# Editing a minibinder against a glyoxalase-like protein

The starting design was a 68-residue minibinder that laid two helices against its target, a Glyoxalase/Bleomycin resistance-like N-terminal domain-containing protein from Paenibacillaceae.

Target: MTYSPKMTFINIPVQDLERSKKFFLALDMEFKEEMTNDEAACLVVNDNTFIMLLTHPFYSKFIRKDIANSSTSELILALSADSREHVNEIVGKALEAGASEPIEGQDMGFMFTRSFEDLDGHLFEVMFYDPSAAAEAFSQEQEK

Starting design: SIMKKVFDYFIKAGMESREGARAFLISMPFLVEMEDPNKLTEEELEFLYALAKEYGISFEEFEKEVLN

Backbone model:
């Protein structure tokens, strides 16, 4: 039997919880308010995936190392979008809300990606995978 | 709501100790899966009792702050 967890929780540290809540609300994302207080906020990614925004004092309780800073990389959070237009809309809202876009996006035909760093330097990649374009590319490769 | 009181309680426990923080981590899937945010089933209450006992959290204090 394959290990297939029913739920995923991703905990990331934030310097200012209310600031971060406003940022993600500006992206039209939602919080599970029953799992939100002054130390933690539950950002809903989908029915089975959640990003917990934790204050630095609380986050520090779970680790024995230093919390990563803007000069160090910790992870990339890749989130799908429904179209190229949707990718641009999400990233545009992020930039308007104070994010930065330090890494150039890519359009490979079958995949379109842009990224942003949130107000704490967390890297998010927003991507659209076009299965019809991918299937067409594969068919052309087979014809060679 | 009961869900929020449970959440707040385990955050408070986690701020006080590493054991409390571990209990909080374990409580997250329980909270997401609660059948009714305002009511605990017998099974859910038994889970919270076991969790509190395992991590040295007073169930009497939990009852006062969450269930009453």
């Amino acid at each position: 039997m394959t290990y297939s967890p029913k739920m995923t929780f991703i905990n990331i540290p934030v310097q200012d919880l209310e600031r971060s809540k406003k940022f993600f609300l500006a992206l039209d994302m939602e919080f599970k308010e029953e799992m939100t207080n002054d130390e933690a906020a539950c950002l809903v990614v989908n029915d089975n995936t959640f990003i917990m925004l934790l204050t630095h004092p609380f986050y520090s309780k779970f680790i024995r190392k230093d919390i990563a800073n803007s000069s160090t990389s910790e992870l990339i959070l890749a989130l799908s979008a429904d179209s190229r237009e949707h990718v641009n809309e999400i990233v545009g809202k992020a930039l308007e809300a104070g994010a930065s876009e330090p890494i150039e996006g890519q359009d490979m035909g079958f995949m379109f990606t842009r990224s942003f760093e949130d107000l704490d330097g967390h890297l998010f990649e927003v991507m659209f995978y076009d299965p019809s374009a991918a299937a067409e590319a594969f068919s052309q490769e087979q014809e060679k | 709501s009961i869900m929020k009181k449970v959440f707040d309680y385990f955050i408070k426990a986690g701020m006080e100790s590493r054991e409390g923080a571990r209990a909080f981590l374990i409580s997250m899937p329980f909270l997401v899966e609660m059948e009714d945010p305002n009511k605990l089933t017998e099974e859910e209450l038994e889970f919270l009792y076991a969790l509190a006992k395992e991590y040295g959290i007073s169930f009497e204090e939990f009852e006062k702050e969450v269930l009453n």

All structures and binding changes described here were computed, not measured.

On the binder's first helix, Phe7 rested against target Met35, Thr36, Asn37 and Met52, while Ile11 and Met15 met target Glu39 and Phe58. On the second, Arg18 hydrogen-bonded to the target backbone, Phe24 and Leu25 touched target Phe62, and Met28, Pro29 and Val32 gathered around target Phe9.

Each step was compared with the best design up to that point, called the reference.

## Step 1: I11T

With the starting design as the baseline, I11T raised predicted affinity. Threonine kept isoleucine's contacts with target Asn37, Glu39 and Phe58 and added a hydrogen bond to Asn37. A small side chain with a hydroxyl probably suited this partly polar spot. The edit was carried forward.

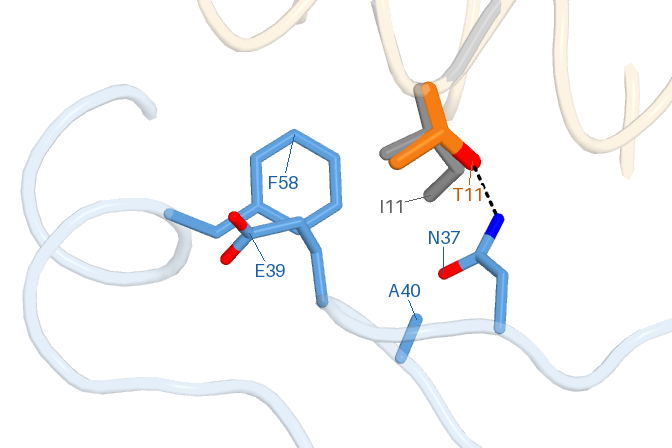
I11T beside target Asn37, Glu39, Ala40 and Phe58, with the old side chain gray, the new one orange and target residues blue. Here and below, any dashes link polar atoms that lie close in one sampled model; only those that persist from model to model count as bonds in the text.

## Step 2: F24W and M28L

Together, F24W and M28L were expected to strengthen the complex. Tryptophan retained target Phe58 and Phe62 and also reached Met52 and Leu54, while leucine, like methionine, touched target Phe9, Met35 and Met52. The larger ring may have buried more hydrophobic surface, though this step could not separate the edits. Both entered the reference.

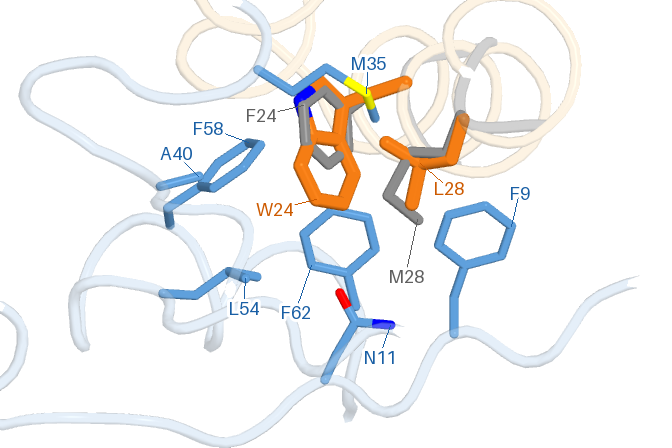
F24W and M28L among target Phe9, Met35, Leu54, Phe58 and Phe62.

## Step 3: V32L

Once V32L was in the sequence, computed affinity was about the same. Leucine on the second helix kept valine's contacts with target Met7, Phe9, Met35 and Phe50 and added Lys32. Valine apparently covered this patch well enough, and it stayed.

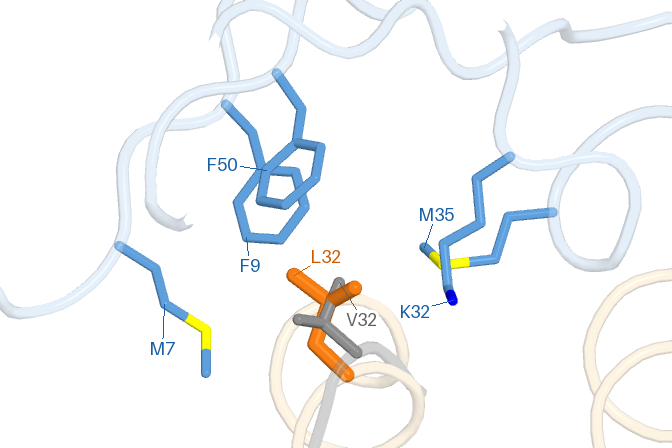
V32L with target Met7, Phe9, Lys32, Met35 and Phe50.

## Step 4: V6I

The predicted outcome of V6I was no real change in binding. Neither residue at this first-helix position made lasting contact with the target, so the extra carbon presumably had little to offer. The reference kept valine.

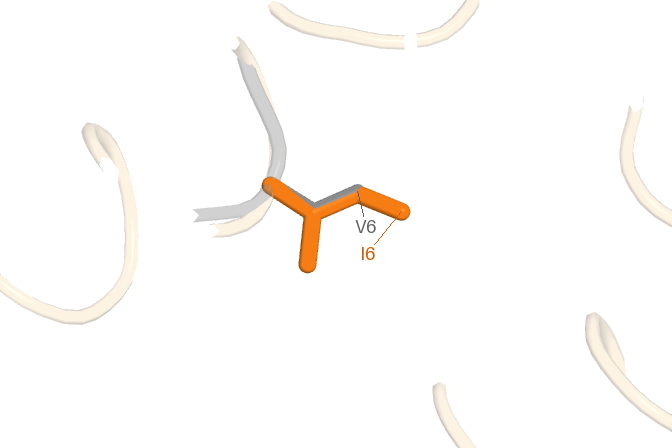
V6I, with no target residue near enough to draw.

## Step 5: D8L

In this model, D8L appeared to leave the binder no better or worse at binding. Aspartate's hydrogen bond to target Asn37 became a packing contact, and binder Lys4 gained a hydrogen bond to the backbone of target Glu33. These changes may have balanced out. Aspartate remained.

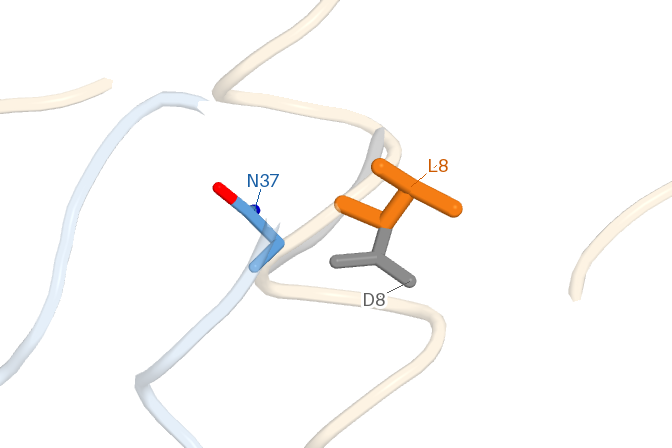
D8L next to target Asn37.

## Step 6: F7W and L28H

After F7W and L28H, the modelled interface was plausibly far less stable. Binder position 7 lost target Met52, as did binder Trp24, and position 28 lost target Met35. An oversized ring, a polar histidine among hydrophobic residues, or both could have disturbed the fit. Neither edit was kept.

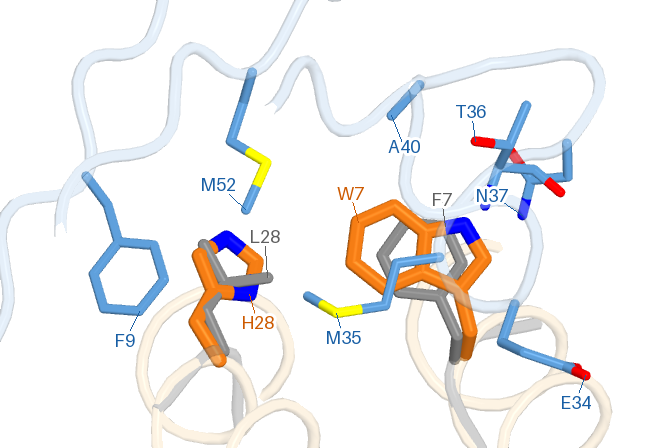
F7W and L28H amid target Phe9, Met35, Asn37 and Met52.

## Step 7: G14E and R18M

Against the reference, G14E with R18M sharply lowered predicted affinity. Glycine had only grazed target Phe58 and Lys61, whereas glutamate pressed against both and Phe62. Methionine lost arginine's hydrogen bonds to the backbone of target Lys61 and Ile63. Either crowding or the missing bonds might have been responsible, and the pair was dropped.

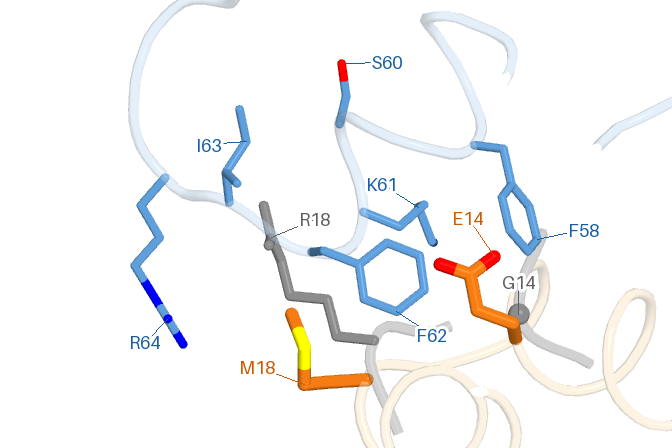
G14E and R18M near target Phe58, Lys61, Phe62, Ile63 and Arg64.

## Step 8: F7N and D8H

The pair F7N and D8H was expected to weaken the complex. Binder Phe7 had spanned target Met35, Thr36, Asn37, Ala40 and Met52, but asparagine reached only Met35. Histidine gave up aspartate's hydrogen bond to target Asn37. Either edit could have loosened the first helix, and neither was retained.

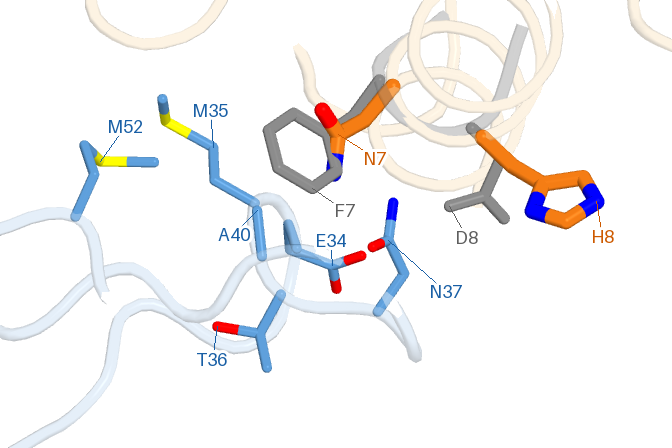
F7N and D8H with target Met35, Thr36, Asn37, Ala40 and Met52.

## Step 9: R18K and L28P

With R18K and L28P in place, computed affinity was lower. Lysine preserved arginine's charge but not its hydrogen bonds to the target backbone. Proline, which tends to disrupt helices, lost leucine's contact with target Met52. The effects could not be separated, and the reference stood.

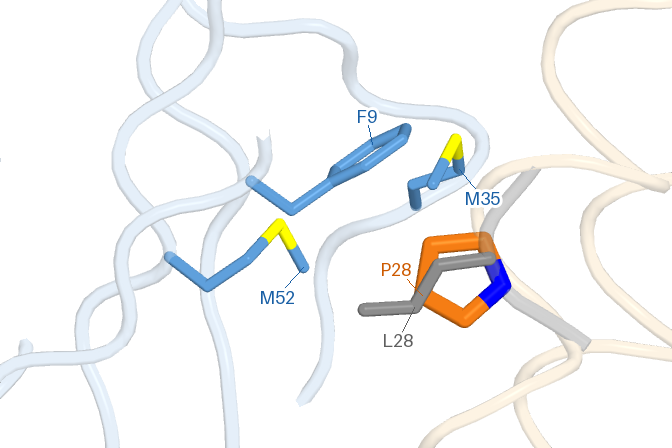
L28P beside target Phe9, Met35 and Met52.

## Step 10: F7S

The outcome of F7S was a predicted loss of binding. Serine merely brushed target Glu34, Met35 and Asn37, and no longer reached Ala40 or Met52. Made alone, this edit suggested that the phenyl ring's broad packing mattered. Phenylalanine stayed.

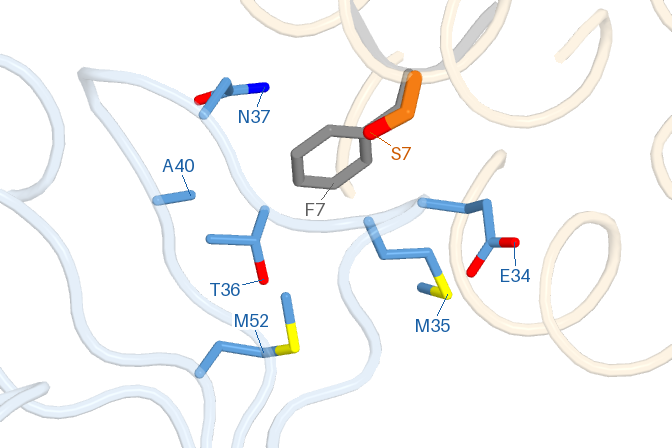
F7S facing target Glu34, Met35, Asn37, Ala40 and Met52.

## Step 11: L25Q

In the model, L25Q appeared to make the design better at binding. Leucine had leaned on target Phe62, whereas glutamine hydrogen-bonded to Asn11 on a target strand. Its amide probably supplied a partner for a polar group bordering the hydrophobic surface. Elsewhere, binder Ser1 gained a hydrogen bond to target Glu34. This variant became the reference.

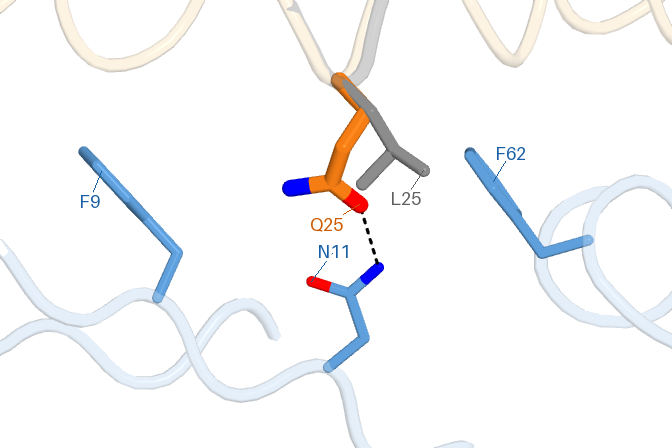
L25Q with target Phe9, Asn11 and Phe62.

## Step 12: L28F

The predicted interface after L28F was plausibly less stable. Phenylalanine met target Phe9, Met35 and Met52 just as leucine had, so the local contacts did not explain the result. Its bulk may have shifted the binder, whose Phe7 lost target Ala40 and whose Ala21 lost target Lys61. Leucine was retained.

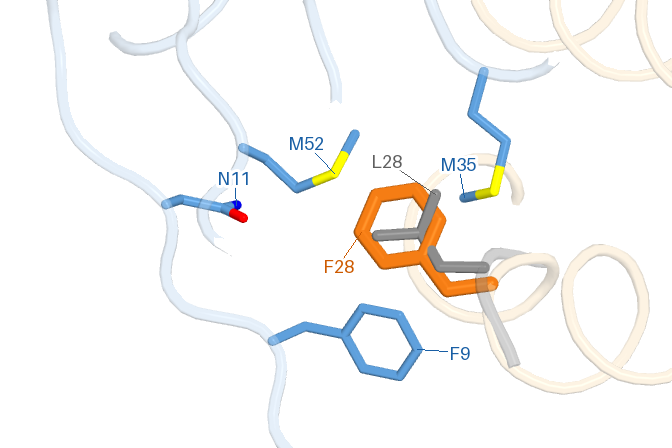
L28F among target Phe9, Asn11, Met35 and Met52.

## Step 13: S1Y

Relative to the reference, S1Y kept predicted affinity near baseline. At the binder's N-terminus, a hydrogen bond to target Glu34 gave way to packing on the same residue, apparently an even exchange. Serine stayed.

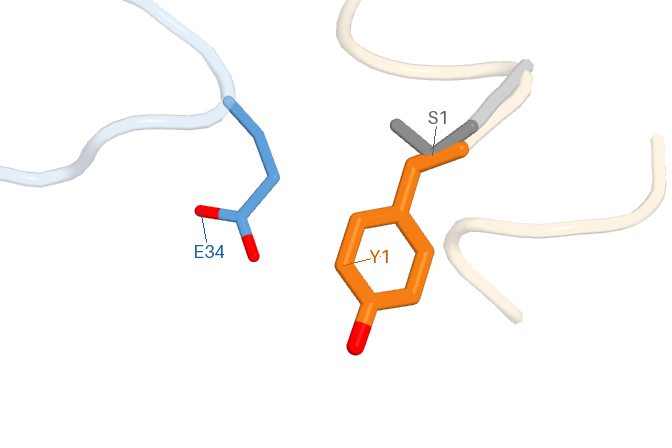
S1Y next to target Glu34.

## Step 14: F7H

F7H was expected to weaken the complex. Histidine kept target Met35 and hydrogen-bonded to Asn37, but lost Thr36, Ala40 and Met52. The new bond seemingly could not replace the packing of a larger, nonpolar ring. The edit was set aside.

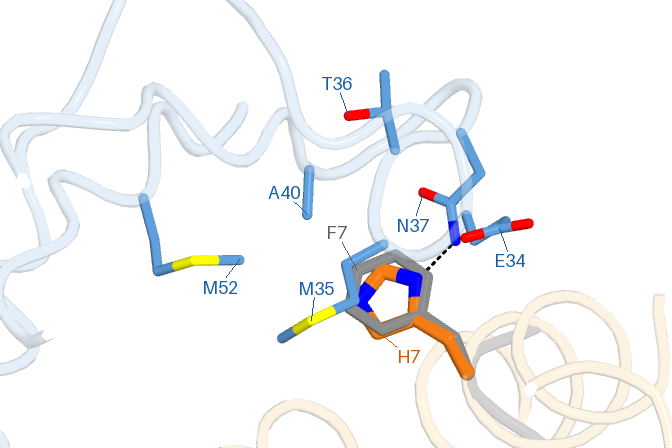
F7H near target Met35, Thr36, Asn37, Ala40 and Met52.

## Step 15: W24N

Once W24N was in the sequence, computed affinity was much lower. Tryptophan had bridged target Met52, Leu54, Phe58 and Phe62, while asparagine touched only Phe58. The short polar side chain likely left this hydrophobic patch poorly covered. The reference kept tryptophan.

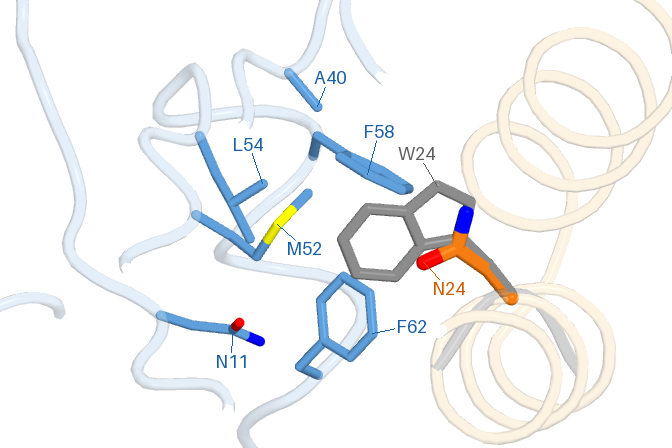
W24N facing target Met52, Leu54, Phe58 and Phe62.

## Step 16: E16D

The modelled outcome of E16D was no real change in binding. Both acids, at the end of the first helix, made only glancing contact with target Lys61, so their length probably mattered little. Glutamate remained.

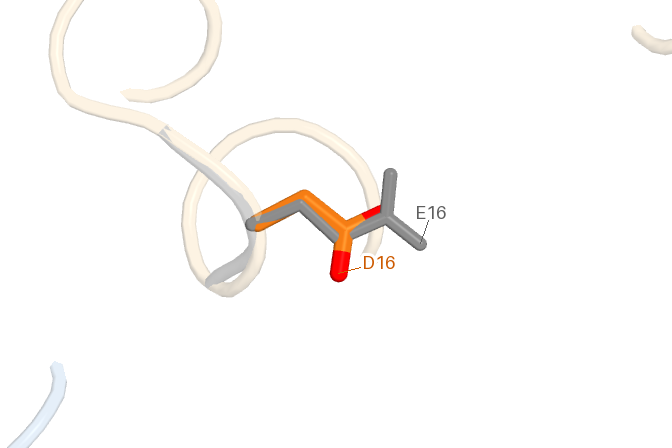
E16D, with no target residue within drawing range.

## Step 17: G14L

In this model, G14L appeared to leave the binder far worse at binding. Leucine pressed on target Phe58, Lys61 and Phe62, where glycine had made scarcely any contact. Added contact can mean crowding, and the first helix probably lay too close to the target here for a bulky side chain. Glycine stayed.

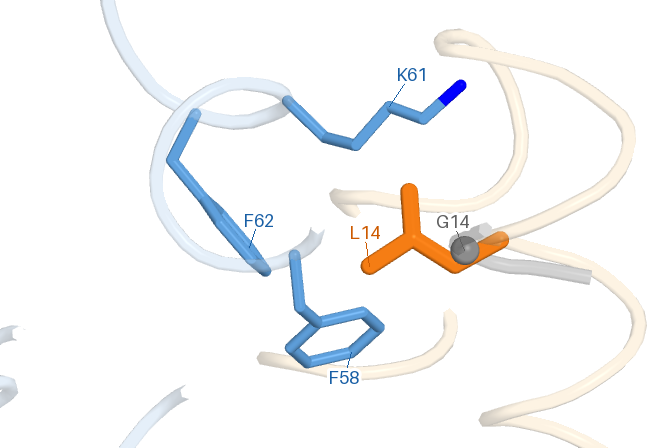
G14L beside target Phe58, Lys61 and Phe62.

## Step 18: W24F

After W24F, the computed interface was plausibly less stable. Restoring the original phenylalanine preserved contact with target Phe58 and Phe62 but gave up Met52 and Leu54. This isolated one edit from step 2 and supported a benefit from tryptophan's longer reach. Tryptophan was retained.

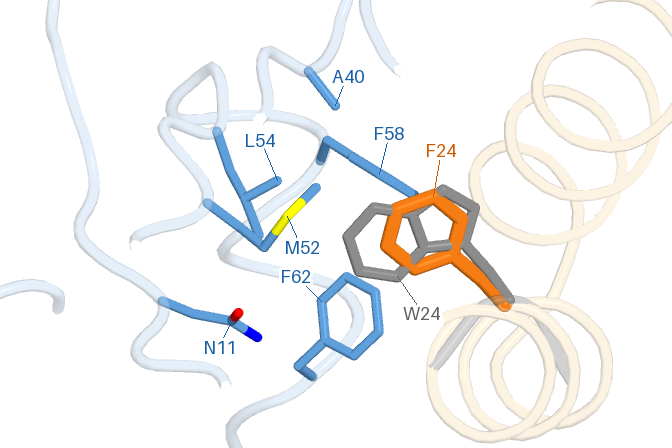
W24F with target Met52, Leu54, Phe58 and Phe62.

## Step 19: T11Y

With the reference as the baseline, T11Y greatly lowered predicted affinity. Tyrosine still touched target Glu39 and Phe58 but lost Asn37, hydrogen bond included, and binder Met15 moved from target Glu39 to Pro57. The ring probably held its hydroxyl too far out and displaced its neighbors. The edit was not kept.

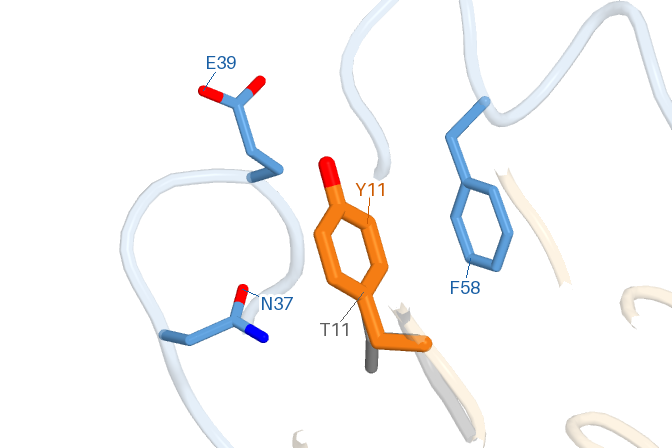
T11Y near target Asn37, Glu39 and Phe58.

## The final design

The best design was the reference from step 11, carrying I11T, F24W, L25Q and M28L. Its predicted binding was far better than that of the start.

Final design: SIMKKVFDYFTKAGMESREGARAWQISLPFLVEMEDPNKLTEEELEFLYALAKEYGISFEEFEKEVLN

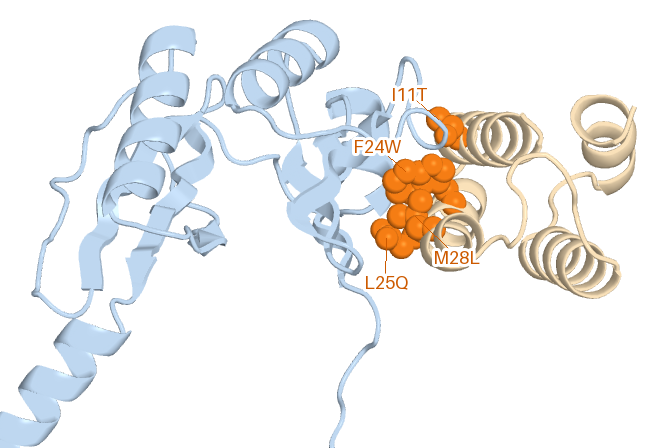
The whole final complex, with the target pale blue, the binder pale orange and side chains that differ from the start as orange spheres.

## What this target wants from a binder

The predictions favored well-fitted hydrophobic side chains at the center of the interface. Binder position 24 did best with tryptophan, spanning target Met52, Leu54, Phe58 and Phe62. Position 7 preferred phenylalanine to serine or histidine, and position 28 preferred leucine to phenylalanine, both lying against target Met35 and Met52.

Around that center, they favored polar partners for the target's asparagines: binder Thr11 for target Asn37, and binder Gln25 for target Asn11. Binder Arg18 seemed worth keeping for its hydrogen bonds to the target backbone, although it was only changed alongside other edits. The single edits at binder positions 1, 6, 8, 16 and 32 made little difference.

The predictions argued against bulk at binder positions 11 and 14, where threonine and glycine fitted best, and against smaller polar residues in place of the aromatic rings at 7 and 24.